# Shaping a minibinder against a Mucorales macro domain

The target is a macro domain-containing protein from Mucorales.

Target sequence: MTFDFEEQHGSLFDSVSSSPSQPDGLVVCLGEDLRFGKGIASGFKQRYGNHQHHLQAQKRTVGQVVHVSASPSSKRHVFYLISRPKVYNRTNYADFEACLIQLRRATEQLGVWRLAVPQDFGTDGLQDKHIKDLLFKTFHGWQGKMVMYNDDSM

Starting binder: MELEEYFEMYDLTPDEIRRLRMVIGKEKKLTDEEAADLIFGVRMALDEDLEEARRDYQKKKAAN

All structures and effects on binding are a prediction model's presumably reasonable estimates, not measurements.

## Helix 3 and its neighbours

The first candidate is G41E+R43H, in binder helix 3, where G41 grazes target Y88 and R43 grazes target K38. Applied to the reference (the best design so far, here the starting binder), the pair is predicted to disfavor binding. No reliable pose emerges; perhaps glutamate needs more room than glycine leaves.

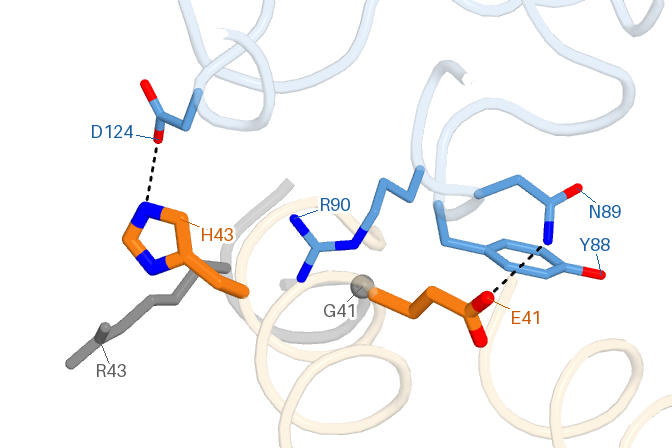
G41E+R43H near target Y88, R90 and D124, with old side chains gray, new ones orange and target residues blue. Each close-up shows one of several predicted models, with close polar atoms joined by dashes; the text goes by what most predictions agree on, which may be fewer bonds.

In F40E+M44L, the original F40 rests against target N89, R90 and D124, while M44 touches target D124 and shares a backbone hydrogen bond with target K38. The pair tends to worsen predicted binding. Placement becomes uncertain, possibly because a carboxylate replaces a ring beside an acidic residue.

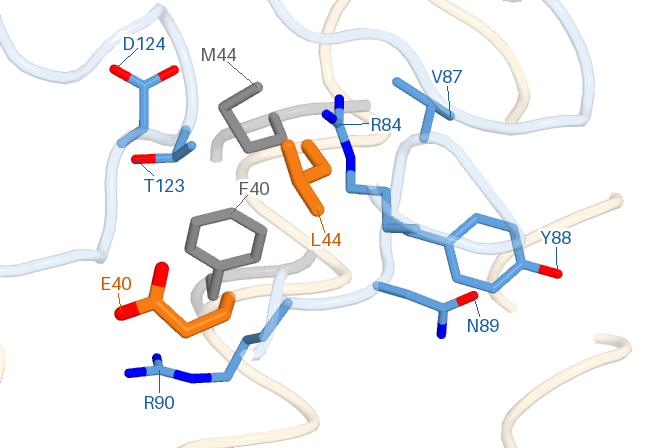
F40E+M44L laid onto the earlier pose, near target N89, R90 and D124.

F40E+E52H replaces the same ring along with binder E52, which salt-bridges target K86 and touches target Y88. The prediction, in short: likely worse binding. The pose is again unreliable, making the shared F40E a suspect, though it is never tested alone.

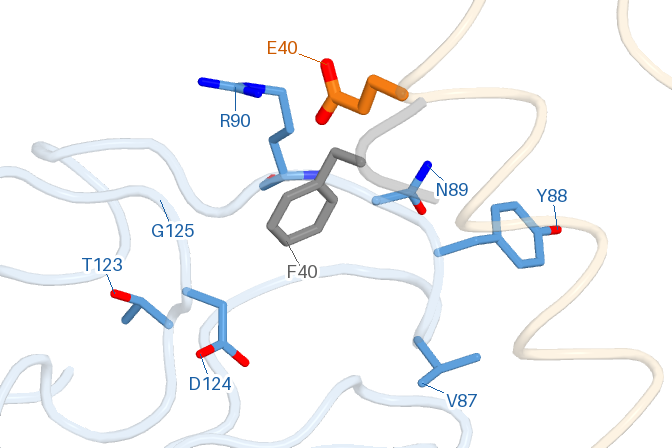
F40E laid onto the earlier pose, near target N89, R90 and D124.

R19F+D37R+L46V+E52D alters R19, near like-charged target K38; L46, against target G37 and K38; and D37 and E52, which salt-bridge target R90 and K86 respectively. Carrying these mutations, the binder forms a weaker predicted interaction than the reference. It has no dependable placement, and an arginine at 37 may repel target R90.

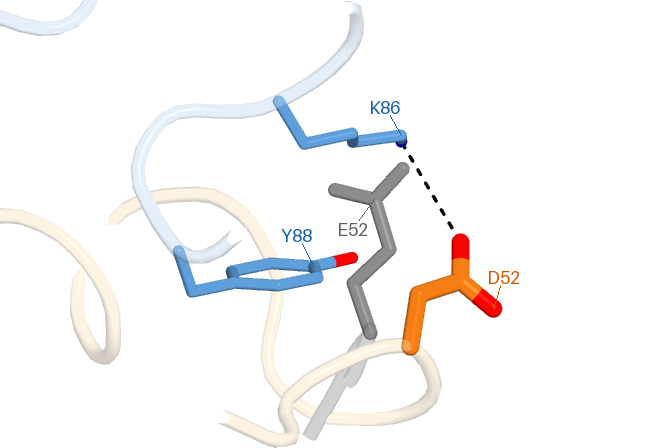
E52D beside target K86 and Y88.

## The loop and helix 4

L46K+E48K+A53V+D56N changes the loop leucine, the E48 salt bridge to target R35, and A53 and D56, both touching target Y88. Applied to the reference, the set disfavors modelled binding. The pose is unresolved, plausibly because the lysines face positive target R35 and K38.

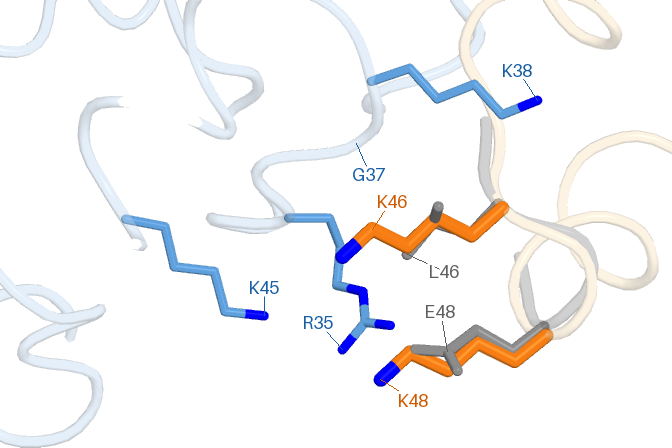
L46K+E48K laid onto the earlier pose, near target R35, G37 and K38.

Consider A53F, which replaces a helix 4 methyl group lying against target Y88. It greatly improves predicted binding. F53 meets the same tyrosine, so the gain probably comes from a broad ring covering more of it. This candidate becomes the reference.

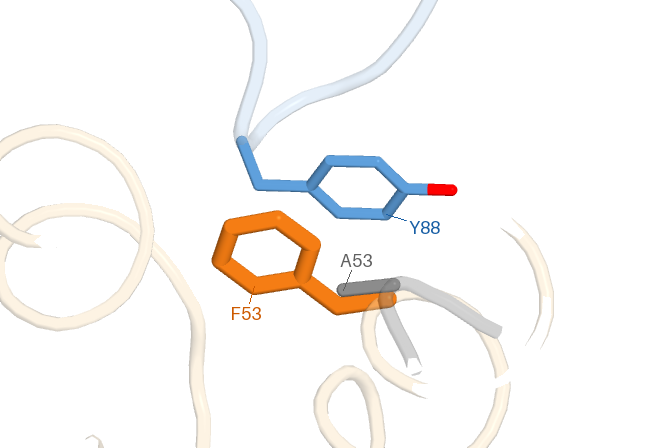
A53F beside target Y88.

## Around target Y88, R90 and D124

F40N+G41Y changes F40, now touching target Y88, N89, R90 and D124, and G41, at the edge of target Y88. In short, much worse binding is expected. No convincing pose remains, which suggests that a ring at 41 cannot stand in for one at 40.

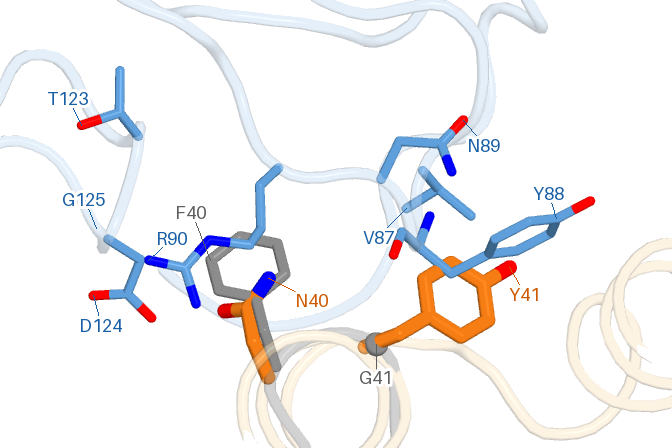
F40N+G41Y laid onto the earlier pose, near target Y88, R90 and D124.

In M44Q+L46A+F53H+R55E, the original M44 contacts target K38 and D124, L46 target G37 and K38, and F53 target Y88; R55 has no steady partner. Carrying this set, the binder forms a far weaker computed interaction. Q44 adds a hydrogen bond to target D124, but A46 loses target K38, binder E48 loses target R35, and binder E52 leaves target Y88. H53 still meets that tyrosine, perhaps covering it less well.

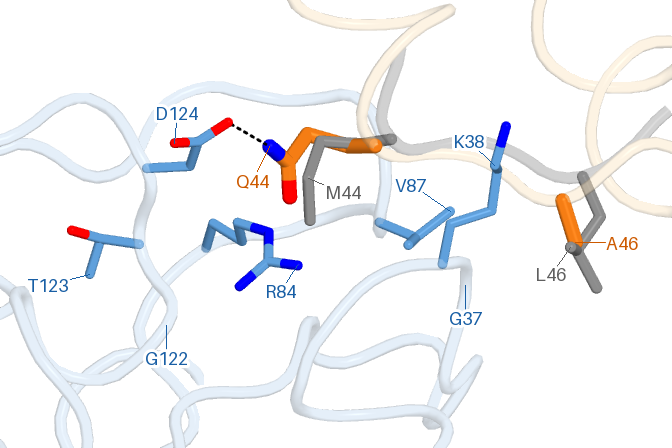
M44Q+L46A near target G37, K38 and D124.

In A36I+D37A+D49Q+F53W, A36 skims target R90, D37 and D49 salt-bridge target R90 and R35 respectively, and F53 covers target Y88. Applied to the reference, these mutations strongly disfavor predicted binding. The binder cannot be placed reliably; neutralizing the acids may be responsible, or tryptophan may be too bulky.

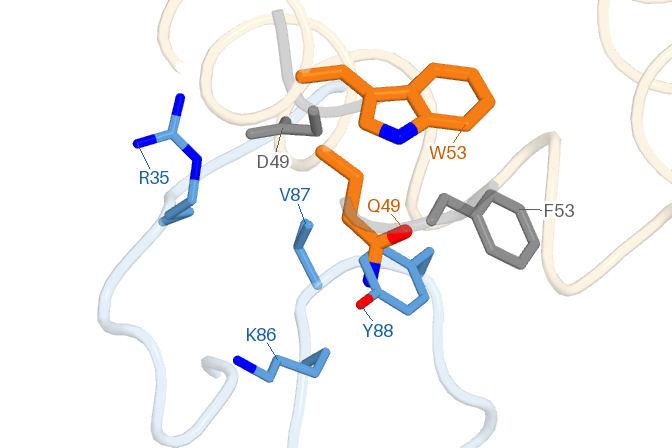
D49Q+F53W laid onto the earlier pose, near target R35 and Y88.

Consider R19K+F40L+L46V+E52L, which changes R19 and L46 near target K38, the broadly contacting F40, and E52 beside target K86 and Y88. Modelled binding worsens greatly. K19 and V46 keep the old contacts, but L40 touches only target R90, and L52 cannot salt-bridge target K86. Binder D56 takes over that bridge, while binder E48 loses target R35. Reduced packing is a plausible cost.

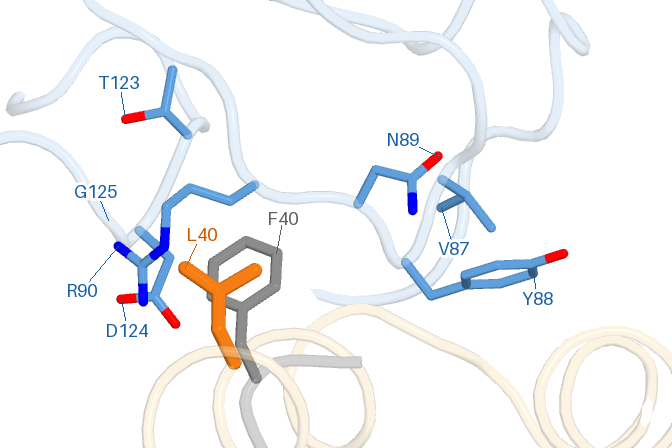
F40L near target Y88, N89, R90 and D124.

F40Y adds a hydroxyl to the ring lying against target Y88, N89, R90 and D124. The prediction in brief: likely worse binding. Y40 keeps all those partners and adds a hydrogen bond to the backbone of target T123, so the contacts do not explain the loss.

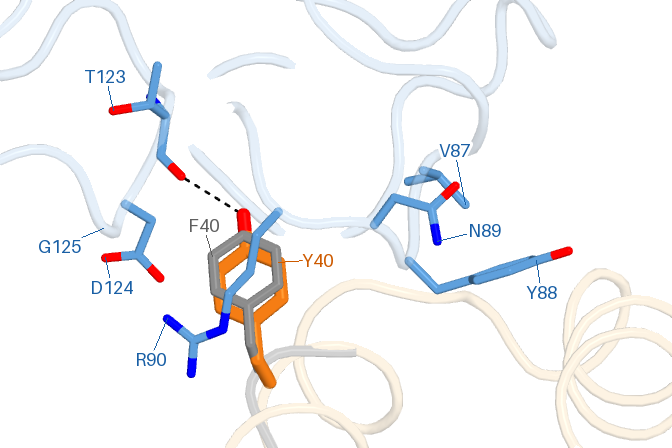
F40Y near target R90, T123 and D124.

M44R+F53Y changes the methionine contacting target K38 and D124 and the ring on target Y88. Carrying both, the binder forms a predicted interaction that roughly matches that of the reference, which is retained. Y53 stays on target Y88, although binder E52 leaves it. R44 salt-bridges target D124 and hydrogen-bonds to the backbones of target V87, N89 and T123, gains that repulsion from target R84 may offset.

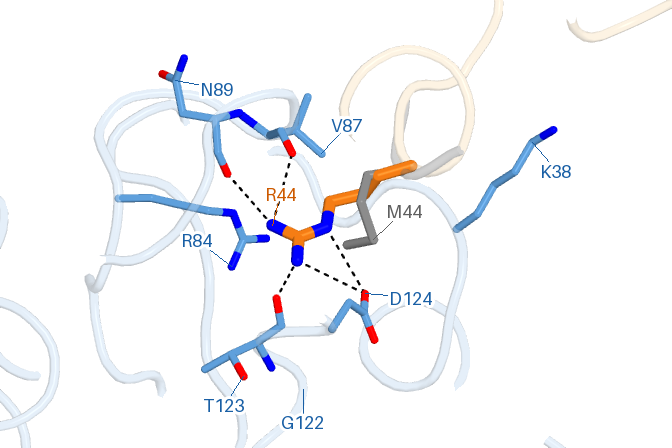
M44R among target R84, V87, N89, T123 and D124.

F40W+G41A+M44R+R55K replaces F40 and M44, both against target D124, along with G41 near target Y88 and the unpartnered R55. Applied to the reference, the set is computed to strongly disfavor binding. No trustworthy pose results. Since R44 is tolerated in the previous candidate, crowding from the larger residues at 40 and 41 is a reasonable suspicion.

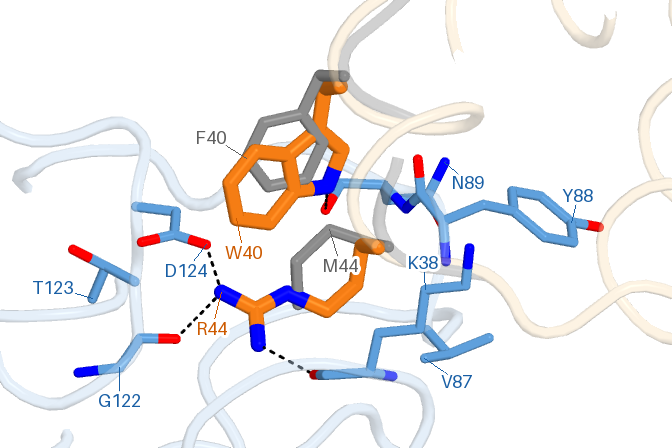
F40W+M44R near target Y88, T123 and D124.

## Helix 3 and the adjoining loop

Consider M44Q+L46E, where M44 meets target K38 and D124 and L46 lies against target G37 and K38. The pair tends to improve predicted binding and joins A53F in the reference. Q44 keeps the backbone bond and hydrogen-bonds to target D124; E46 still touches target G37 and salt-bridges target R35. Polar side chains appear to suit these charged surroundings, although neither mutation is isolated.

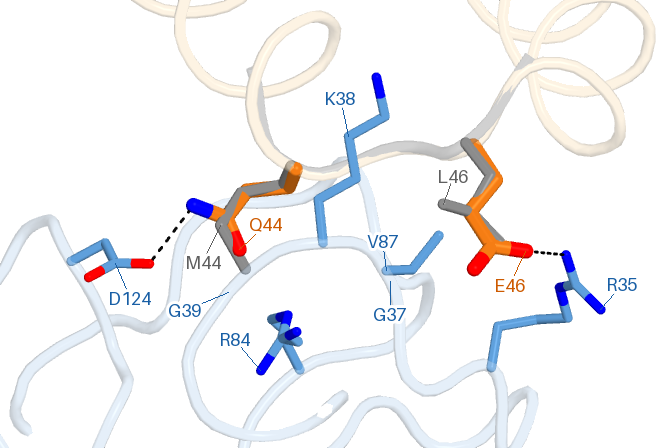
M44Q+L46E near target R35, G37, K38 and D124.

In I24A+A36K+F40Y+R43G, I24 has no steady partner, A36 makes a backbone hydrogen bond to target R90, F40 touches target N89, R90 and D124, and R43 brushes target K38. Carrying this set, the binder forms a stronger predicted interaction and becomes the reference.

K36 lies against target R90 despite their like charges, and Y40 meets target R90, D124 and G125. Binder E33 gains a salt bridge to target R90, and binder Q44 trades packing against target D124 for a hydrogen bond to the backbone of target G122. Target R35 loses its bridges to binder E46 and E48 but settles against binder D49. Because F40Y alone fares worse, the benefit probably depends on the surrounding mutations.

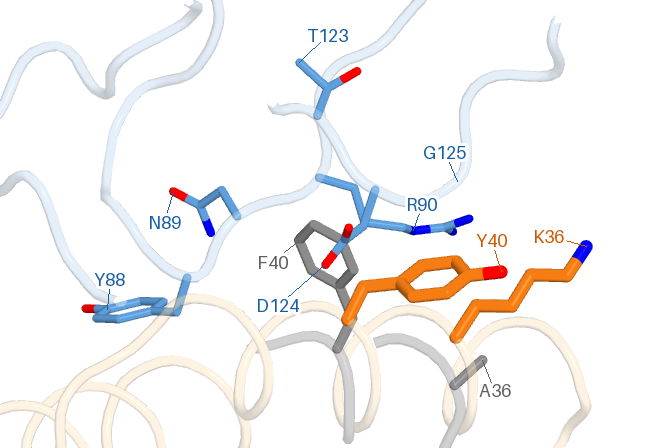
F40Y+A36K near target R90, D124 and G125.

## Helix 4 against target R35, K86 and Y88

D15I+G43N+D49E+F53V changes D15 and G43, both grazing target K38, the D49 salt bridge to target R35, and F53 on target Y88. Applied to the reference, it strongly disfavors modelled binding. E49 keeps the bridge without the packing, and binder Q44 loses target K38 and V87, although binder Y40 gains target Y88, N89 and T123 while leaving G125. V53 still touches target Y88 but probably covers less of it.

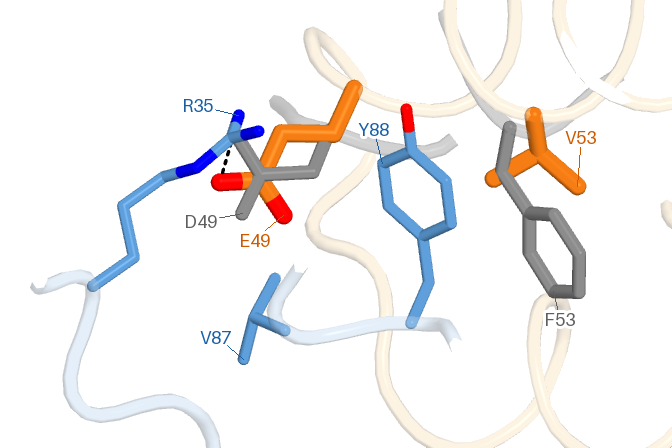
D49E+F53V near target R35, V87 and Y88.

Consider E52D, which shortens a glutamate that salt-bridges target R35 and K86 and hydrogen-bonds to target Y88. It tends to worsen predicted binding. D52 merely brushes target Y88, and renewed bridges from binder E46 and E48 to target R35 do not compensate. With charge unchanged, reach seems to be what matters.

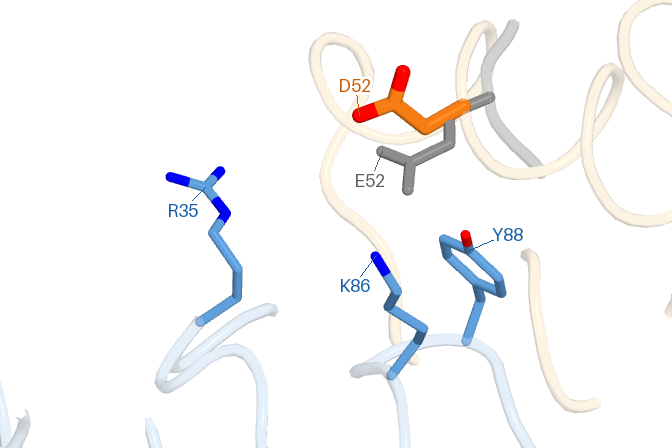
E52D near target R35, K86 and Y88.

G43E+D49W+F53D+D56W replaces G43 near target K38, D49 paired with target R35, F53 on target Y88, and D56, bonded to target K86 and Y88. The prediction, in short: likely much worse binding. The pose is uncertain, perhaps because rings now face positive charges while an acid faces the tyrosine.

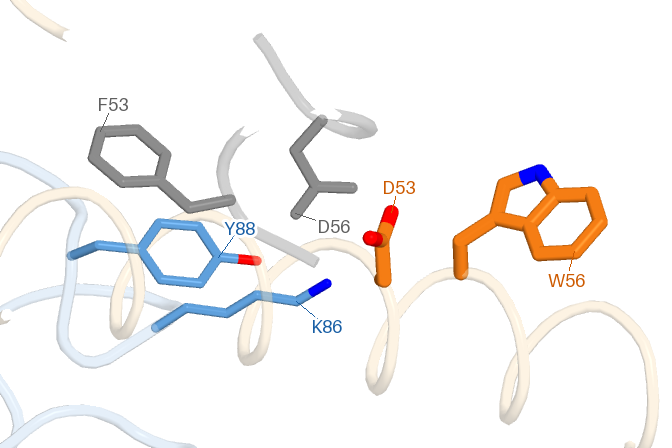
D56W+F53D laid onto the earlier pose, beside target K86 and Y88.

E33D+E52R shortens the acid bridging target R90 and reverses the charge facing target R35 and K86. Carrying both, the binder forms a far weaker predicted interaction than the reference. It adopts a different pose in which neither new residue has a steady partner, plausibly through lost reach at 33 and repulsion at 52.

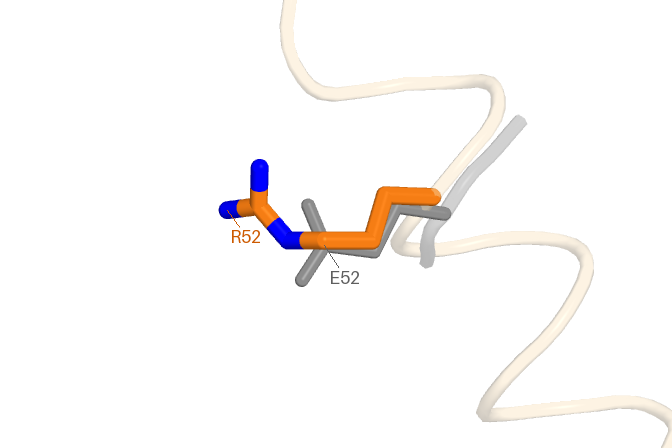
E52R with the old binder laid onto the new pose, where no target residue is close enough to draw.

## The whole interface

The best design carries I24A+A36K+F40Y+R43G+M44Q+L46E+A53F. Its interface is confidently modelled, and it is predicted to bind far better than the starting binder.

Final sequence: MELEEYFEMYDLTPDEIRRLRMVAGKEKKLTDEEAKDLIYGVGQAEDEDLEEFRRDYQKKKAAN

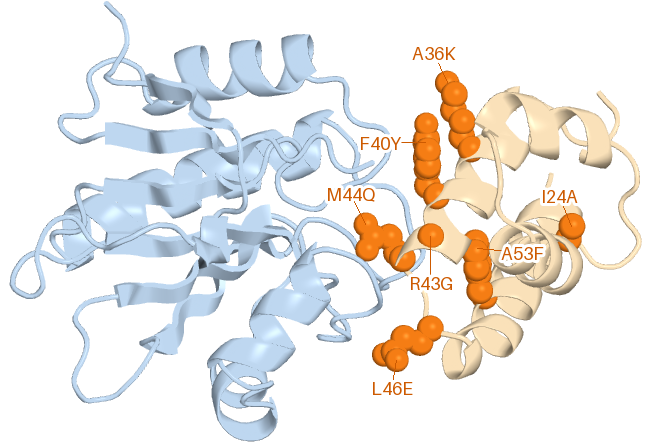
The final complex, with the target pale blue, the binder pale orange and side chains that differ from the start as orange spheres.

The predictions favor a binder that covers target Y88 with a ring and meets the nearby positive charges with acids. Phenylalanine at binder position 53 is the clearest gain, and tyrosine appears tolerated there. Binder D49 pairs with target R35, D56 with target K86, and E52 with both, apparently needing glutamate's length. Binder E33 and D37 pair with target R90.

Binder position 40 favors phenylalanine or, depending on its surroundings, tyrosine against target R90 and D124. Glutamine at 44 and glutamate at 46 are favored together, with the backbone hydrogen bond from 44 to target K38 preserved.

The predictions discourage shortening binder E52. On the less direct evidence of combined mutations, they also discourage neutralizing or reversing the acids at 37, 49, 52 and 56, and placing small residues, acids or tryptophan at 40 or 53. An added hydrogen bond or salt bridge does not by itself guarantee better predicted binding.